# A minibinder on the helices and tail of a glutaminase

The surface covered on this Microbacteriaceae glutaminase includes a helix near the C terminus, the proline-rich tail that follows it, neighbouring strands and a separate arginine-bearing helix. The binder is an 81-residue miniprotein. All structures and binding verdicts here come from calculation, not from experiment.

Target sequence: MEDAVRRAQTLLDHAAARLRAAGVRDEALGEYVEPRAVLGIRREPTIRSLGRVWRVGALLLGSSSETAGGVWATGQITRVTDPGRQQFVSVSAEVRRAYRAAAAKGHFAAGDTVNHGAVPIPLDDSLVGADGVLAVVDGEPVVRWSPTSGTAVPLEDYLRDRVALLVDPPIGATD

Starting binder: PKVEIKELEYDEENDRLKVNIFLDFEDEGQRIIKDFKFFIPEFDLKLGDRIIKLAQENEKNPDEEKIKQLYRLILYIVLVR

Predicted complex (target, then binder):
């Protein structure tokens, strides 16, 4: 049980080391924040930077000093760009527009990708029998990336396949 | 070899492309037949545009090496992004 958690930590550390050595592009990690009123003046929401991460499908791996050793379940992803044309009005469209507005008020580079609403995953015995993205099942660390099927894949296989693509992307993938 | 774009539709409500691309080609002596169904979110539209253009090209004039490149780009967006 504790051994499976240590194996998960070793696999994740190794994946992060491979990504760093290859200079794989990371993304922003942020927190959606509604600031307190100042002098009775209400301020608009923003996204505050928490550092950098590599996005490896359903997992985020810390890539900067602020995030080193950290692992998150992927949440919302918002690109830092100027607002486009007004979208069709729906609840989901209004939420996405609010995220873009909050990202634009943050201190991110134009064109960056911001991960927010991500859920930290503690790398401890709480993984045993966990129902989240990363878990230990029958003594094996696994990733559940398909919520409808409940299908779990070994963490080692999950990382191997995706890190390989990140380290050596096909021509045209990152231009 | 063959590429067929079975579906290409912009989902305005979710700001993403709905894509269905069929591939049938040979790579290193092995025949690969895949029917990919996936979404391209707005934050990957540049990569998505490249995938669509390459698929359209090879639907008209199939080329084994270009289809291999297309396959790898689709795997990248499906698995990594």
């Amino acid at each position: 049980m504790e051994d499976a958690v240590r194996r998960a930590q070793t696999l994740l550390d190794h994946a992060a080391a491979r990504l760093r050595a290859a200079g794989v592009r990371d993304e922003a990690l942020g927190e959606y924040v509604e600031p307190r009123a100042v002098l009775g003046i209400r301020r608009e929401p923003t996204i505050r930077s928490l550092g950098r991460v590599w996005r490896v499908g359903a997992l985020l791996l810390g890539s900067s000093s602020e995030t080193a050793g950290g692992v998150w379940a992927t949440g919302q992803i918002t690109r830092v760009t100027d607002p486009g044309r007004q979208q069709f009005v729906s609840v989901s469209a209004e939420v996405r527009r609010a995220y873009r507005a909050a990202a634009a008020k943050g201190h991110f580079a134009a064109g960056d990708t911001v991960n927010h609403g991500a859920v930290p995953i503690p790398l401890d015995d709480s993984l045993v029998g966990a129902d989240g993205v990363l878990a230990v099942v029958d003594g094996e660390p696994v990733v559940r990336w398909s919520p409808t099927s409940g299908t779990a894949v070994p963490l080692e296989d999950y990382l191997r396949d995706r890190v390989a693509l990140l380290v050596d992307p096909p021509i045209g993938a990152t231009d | 070899p063959k590429v067929e774009i079975k579906e290409l539709e912009y989902d305005e409500e979710n700001d993403r492309l709905k894509v269905n691309i069929f591939l049938d080609f040979e790579d290193e002596g092995q025949r690969i037949i895949k029917d990919f169904k996936f979404f391209i979110p707005e934050f990957d539209l540049k990569l998505g545009d490249r995938i669509i253009k390459l698929a359209q090209e090879n639907e008209k004039n199939p080329d084994e090496e270009k289809i291999k490149q297309l396959y790898r780009l689709i795997l990248y967006i499906v698995l990594v992004r």

Each variant is compared with the baseline, the best design up to that point. Swaps are always in the binder.

## The target's tail and the helix before it

The first variant changes leucine 47 to phenylalanine and arginine 50 to alanine, both in the binder's first helix. Leu47 grazes target Gly172 and Ala173, while Arg50 lies against Gly172 and hydrogen-bonds to its backbone. The result is a predicted loss. Phe47 rests on target Ala173, but Ala50 makes no lasting contact. Losing the long side chain's hold on the tail may be responsible, though the swaps are not tested separately.

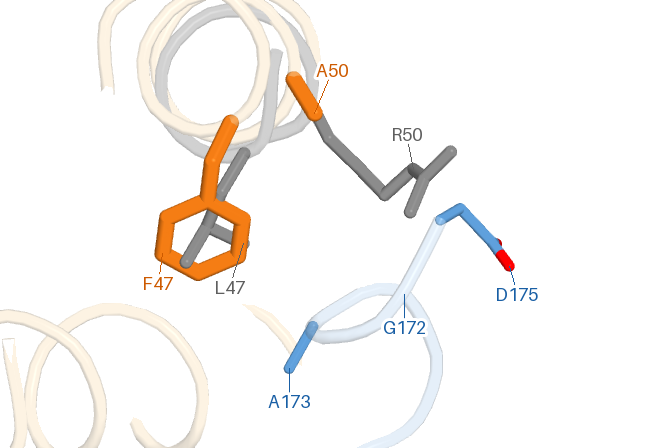
Leucine 47 to phenylalanine and arginine 50 to alanine beside target Gly172, Ala173 and Asp175, with old side chains gray, new ones orange and target residues blue. Throughout, dashed lines are the polar contacts of just the one model drawn; some don't hold up in repeat predictions, and the text doesn't count them.

Next come glutamate 42 to histidine, in a loop that brushes target Arg79, and leucine 79 to methionine, in the second helix. Leu79 leans on target Arg162 and Leu165, with a backbone hydrogen bond to Arg162. The pair is predicted to be tolerated, and the baseline stands. Met79 preserves those contacts. His42 bonds to the backbone of target Ile77, perhaps offsetting a lost salt bridge between binder Asp15 and target Arg100.

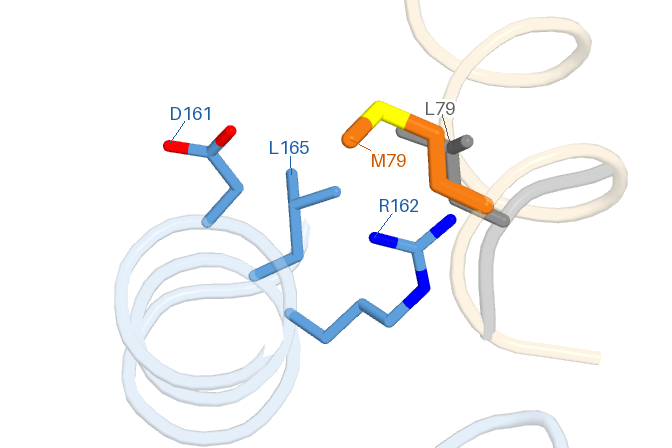
Leucine 79 to methionine near target Asp161, Arg162 and Leu165.

Phenylalanine 43 to arginine replaces a loop residue lying across target Ile77 and Arg79, and it comes with leucine 79 to glutamine, at the same contact with target Arg162 and Leu165. The prediction is essentially unchanged, and neither is kept. Arg43 still touches target Ile77, despite the like charge of nearby target Arg55. Gln79 retains leucine's contacts, suggesting that this position need not be strictly hydrophobic.

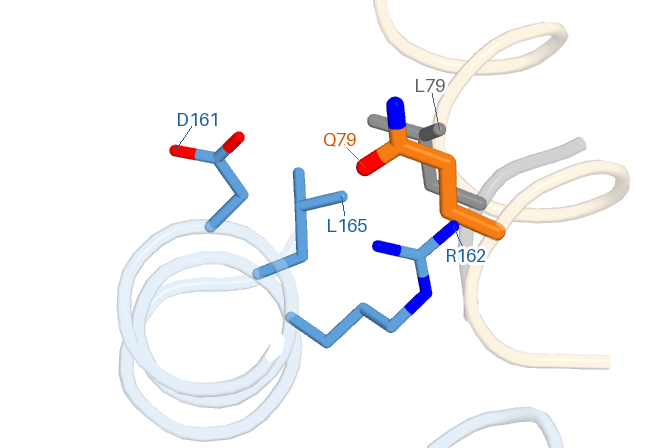
Leucine 79 to glutamine near target Asp161, Arg162 and Leu165.

Valine 80 to threonine alters the end of the second helix, where Val80 sits against target Arg162, Leu165 and Leu166. This variant comes out ahead in the prediction and becomes the baseline. Thr80 stays against both leucines, and its backbone now hydrogen-bonds to that of target Gly57. Threonine has valine's branched shape with added polarity, which may suit a spot where nonpolar side chains meet exposed backbone.

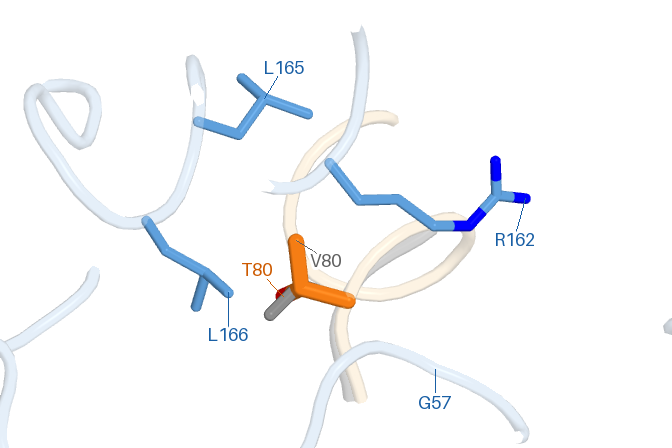
Valine 80 to threonine among target Gly57, Arg162, Leu165 and Leu166.

Tyrosine 76 to lysine changes a second-helix residue nestled against target Leu165, Pro169, Pro170 and Ala173. The predicted loss is large, and the swap is dropped. The modelling finds no reliable placement for the binder, so new contacts cannot be described. A broad aromatic ring probably covers this nonpolar patch in a way that a narrow, charged chain cannot.

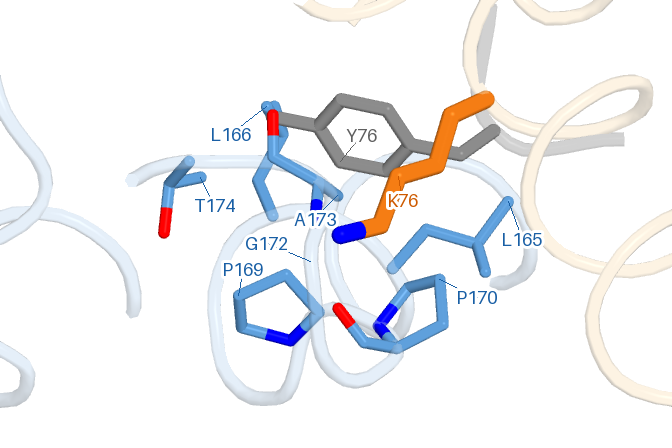
Tyrosine 76 to lysine, laid onto the baseline's pose, near target Leu165, Leu166, Pro169, Pro170 and Ala173.

## The binder's strand and loops

The binder's second strand receives aspartate 15 to glutamate and leucine 17 to lysine. In the current baseline Asp15 only rests against target Arg96, and Leu17 has no stable contact. Together they give a large predicted gain, and both are carried forward. Glu15 forms salt bridges with target Arg96 and Arg100, while binder Tyr76 also reaches target Leu166. Glutamate's extra methylene plausibly brings its charge within range of the arginines. Lys17 stays off the target, but an indirect contribution remains possible.

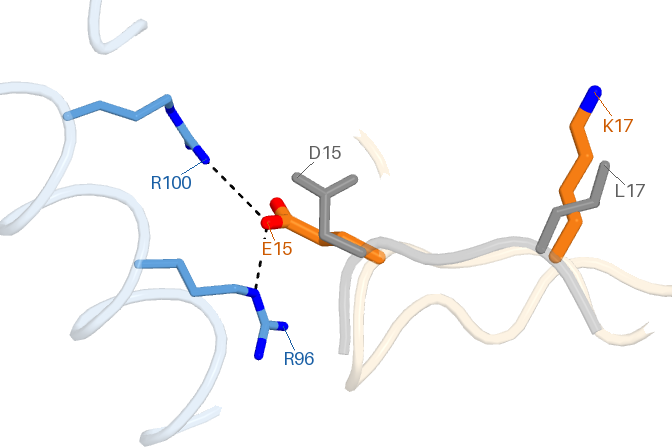
Aspartate 15 to glutamate and leucine 17 to lysine, with target Arg96 and Arg100.

Phenylalanine 43 to glutamate is paired with arginine 50 to lysine. Here Phe43 touches target Ile77, and Arg50 adds a salt bridge with target Asp175 to its hold on Gly172. The combination is predicted to be damaging and is discarded. Glu43 leaves target Ile77 for a salt bridge with Arg55 and contacts with Arg79, while Lys50 keeps arginine's polar bonds but no longer lies against Gly172. Binder Tyr76 loses target Leu166, and Thr80 loses target Gly57 and Arg162. The new charge pair may come at the cost of the overall fit.

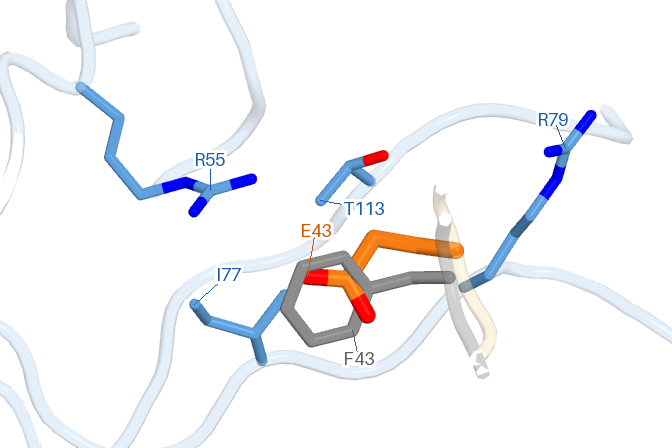
Phenylalanine 43 to glutamate near target Arg55, Ile77 and Arg79.

Aspartate 27 to glutamate lengthens a strand residue that has no steady partner on the target. The prediction hardly moves, and the baseline stays. The new glutamate is also out of contact, which probably explains the indifference.

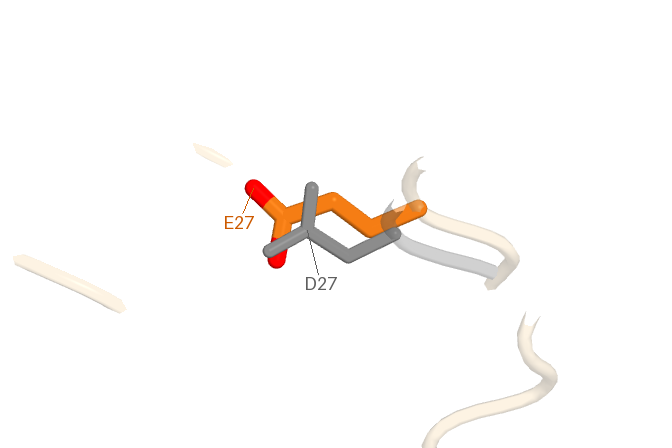
Aspartate 27 to glutamate, with no target residue close enough to draw.

The next variant combines glutamate 13 to lysine with arginine 72 to valine. Glu13, in a loop, touches target Ser90 and bonds through its backbone to Ser92 and Arg96, while Arg72, in the second helix, lies on target Pro170. The variant falls behind in the prediction. The backbone bonds and proline contact survive, but the Ser90 contact goes, and binder Gln69, Tyr76 and Thr80 lose links to target Ile171, Leu166 and Gly57, respectively. A positive charge near target Arg96 or a shorter side chain beside the tail could be to blame.

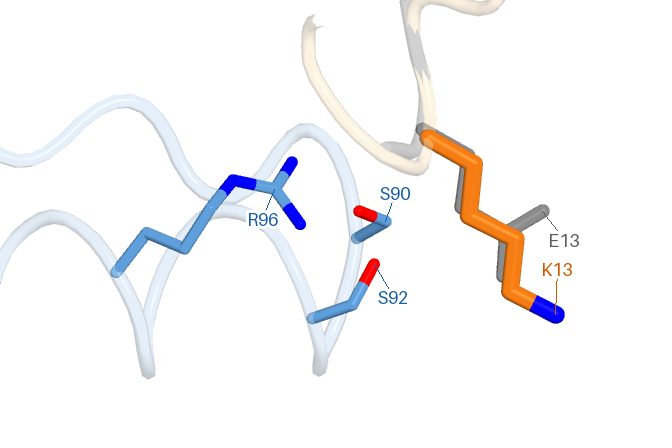
Glutamate 13 to lysine beside target Ser90, Ser92 and Arg96.

## The second helix and its flanking contacts

Glutamine 69 to histidine and isoleucine 77 to leucine both fall in the second helix. Gln69 hydrogen-bonds to the backbone of target Ile171, and the binder's Ile77 makes no sustained contact. The pair is predicted to be advantageous and forms the new baseline. His69 keeps the bond and also lies against Ile171, while binder Arg72 gains a bond to the backbone of target Asp168. A ring offering both polarity and a flat face may suit this site, although Leu77, still off the target, could help by adjusting the helix.

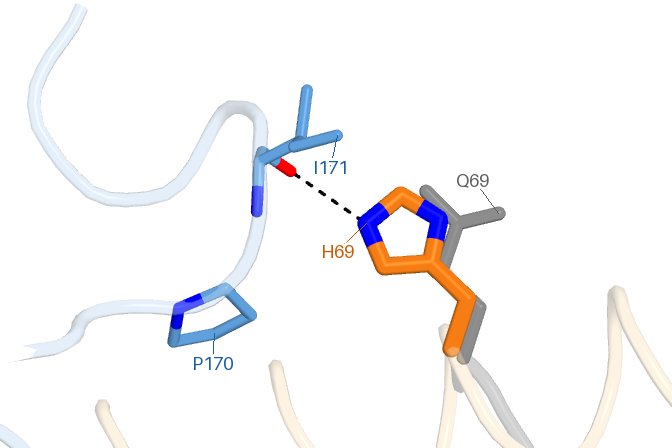
Glutamine 69 to histidine beside target Pro170 and Ile171.

Glutamate 15 to tryptophan and histidine 69 to valine follow. Glu15 touches target Ala93 and pairs with Arg96 and Arg100, and His69 holds target Ile171. A predicted loss leaves the baseline in place. Trp15 spreads over target Ala93, Arg96, Arg97 and Arg100 without salt bridges, and binder Asn14 bonds to Arg96. Val69 scarcely reaches Ile171, and binder Arg72 loses its bond to target Asp168. Added bulk apparently does not repay the lost charge pairing and looser hold on the tail.

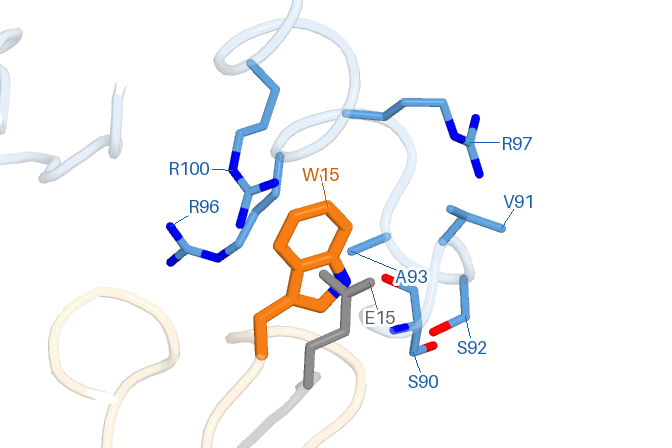
Glutamate 15 to tryptophan along target Ala93, Arg96, Arg97 and Arg100.

Glutamate 13 to tyrosine is tried with leucine 75 to glutamate. The backbone of Glu13 bonds to target Ser90, Ser92 and Arg96, while Leu75 only skims target Leu165. This variant comes out behind in the prediction. Tyr13 retains the bonds and adds packing against target Val89 and Ser90, Glu75 remains marginal, and binder Arg72 loses its bond to target Asp168. These contacts do not clearly explain the result, though removing an acid near target Arg96 may matter.

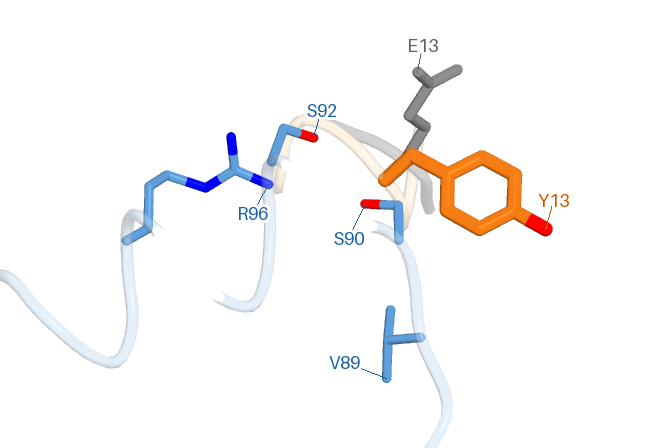
Glutamate 13 to tyrosine near target Val89, Ser90, Ser92 and Arg96.

Arginine 72 to aspartate accompanies leucine 79 to phenylalanine. Arg72 covers target Pro170 and bonds to the backbone of Asp168, and Leu79 meets target Arg162 and Leu165. The swaps are predicted to be damaging and are set aside. Phe79 keeps leucine's contacts, whereas Asp72 keeps only the proline. Binder His69 loses its packing against target Ile171, and Thr80 loses target Gly57 and Arg162. An acid may sit poorly by the acidic tail, or the bulkier ring may shift the helix.

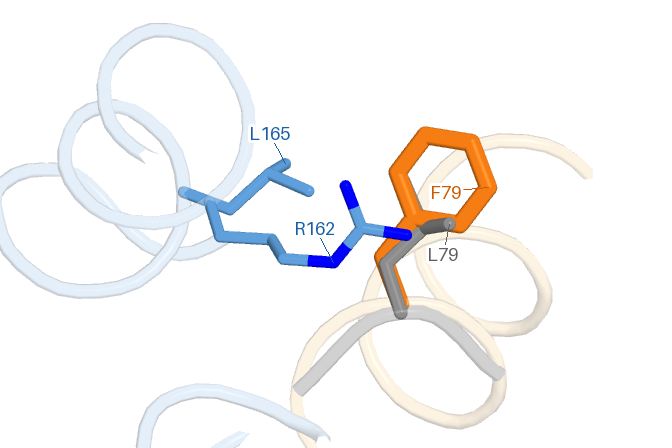
Leucine 79 to phenylalanine against target Arg162 and Leu165.

## The rim of the interface

Phenylalanine 43 to methionine and histidine 69 to leucine alter contacts with target Ile77 and Arg79, and with target Ile171, respectively. The prediction stays level, so the baseline is retained. Met43 keeps Ile77, and Leu69 touches Ile171 without a hydrogen bond. Binder Thr80 loses its bond to target Gly57, while Lys46 gains contact and a backbone bond with target Asp175. Retained packing and this new link may balance the lost bonds.

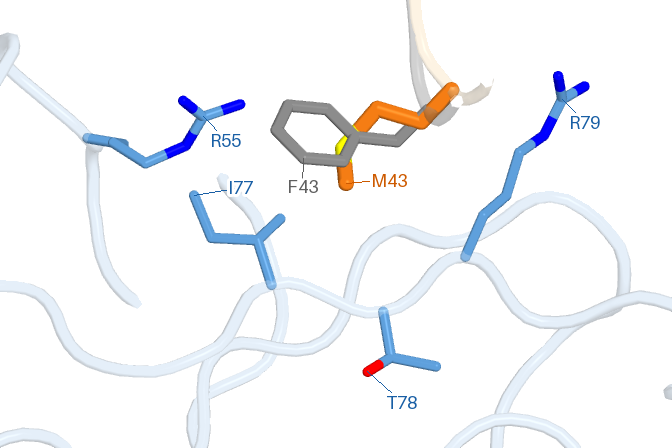
Phenylalanine 43 to methionine near target Arg55, Ile77 and Arg79.

Glutamate 12 to asparagine changes a loop residue resting on target Val89, while arginine 50 to methionine replaces the partner of target Gly172 and Asp175. Both are predicted to be tolerated in combination, without displacing the baseline. Asn12 only brushes Val89, and Met50 lies against Gly172 with no polar bonds. Since alanine and lysine both lose that packing in variants predicted to be weaker, covering Gly172 may matter more than charge.

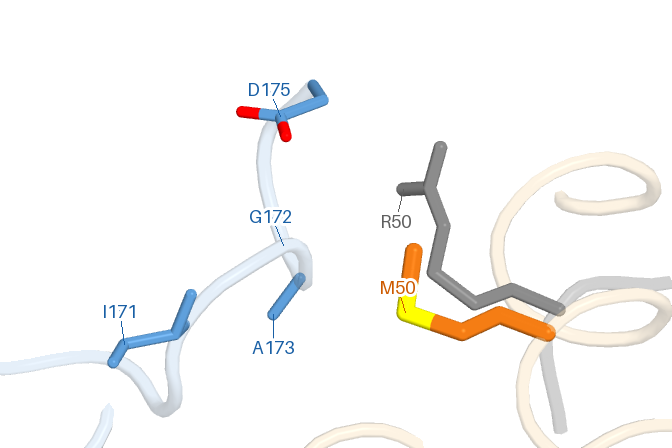
Arginine 50 to methionine beside target Ile171, Gly172, Ala173 and Asp175.

## The whole interface

The best design carries aspartate 15 to glutamate, leucine 17 to lysine, glutamine 69 to histidine, isoleucine 77 to leucine and valine 80 to threonine. It shows a large predicted gain over the start, with a confidently modelled interface.

Final binder: PKVEIKELEYDEENERKKVNIFLDFEDEGQRIIKDFKFFIPEFDLKLGDRIIKLAQENEKNPDEEKIKHLYRLILYLVLTR

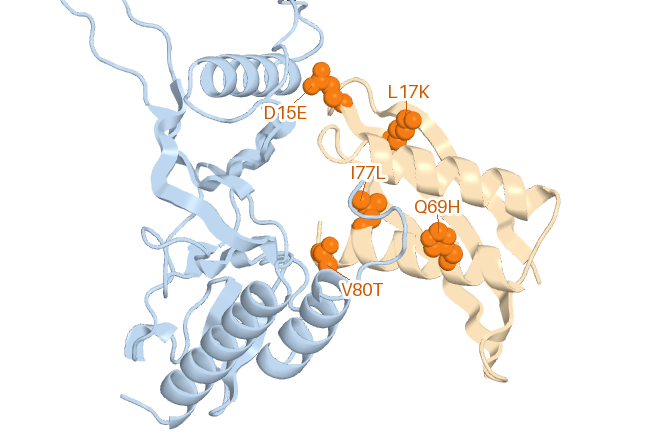
The final complex, with the target pale blue, the binder pale orange and the side chains that differ from the start as orange spheres.

The predictions favor an aromatic ring at binder position 76, over the nonpolar patch around target Leu165, Pro169 and Pro170, and threonine over valine at 80. Paired swaps give less certain support to glutamate at 15, facing target Arg96 and Arg100, and to keeping Glu13 and Arg72. They also favor side chains that reach target Ile171 from position 69, such as histidine or leucine, and cover target Gly172 from position 50, such as arginine or methionine. Positions 43 and 79 accept several flexible side chains. Lysine at 76 is the clearest thing to avoid, followed by combinations that remove the acid at 13 or 15, put one at 43, or place short side chains along the target's tail.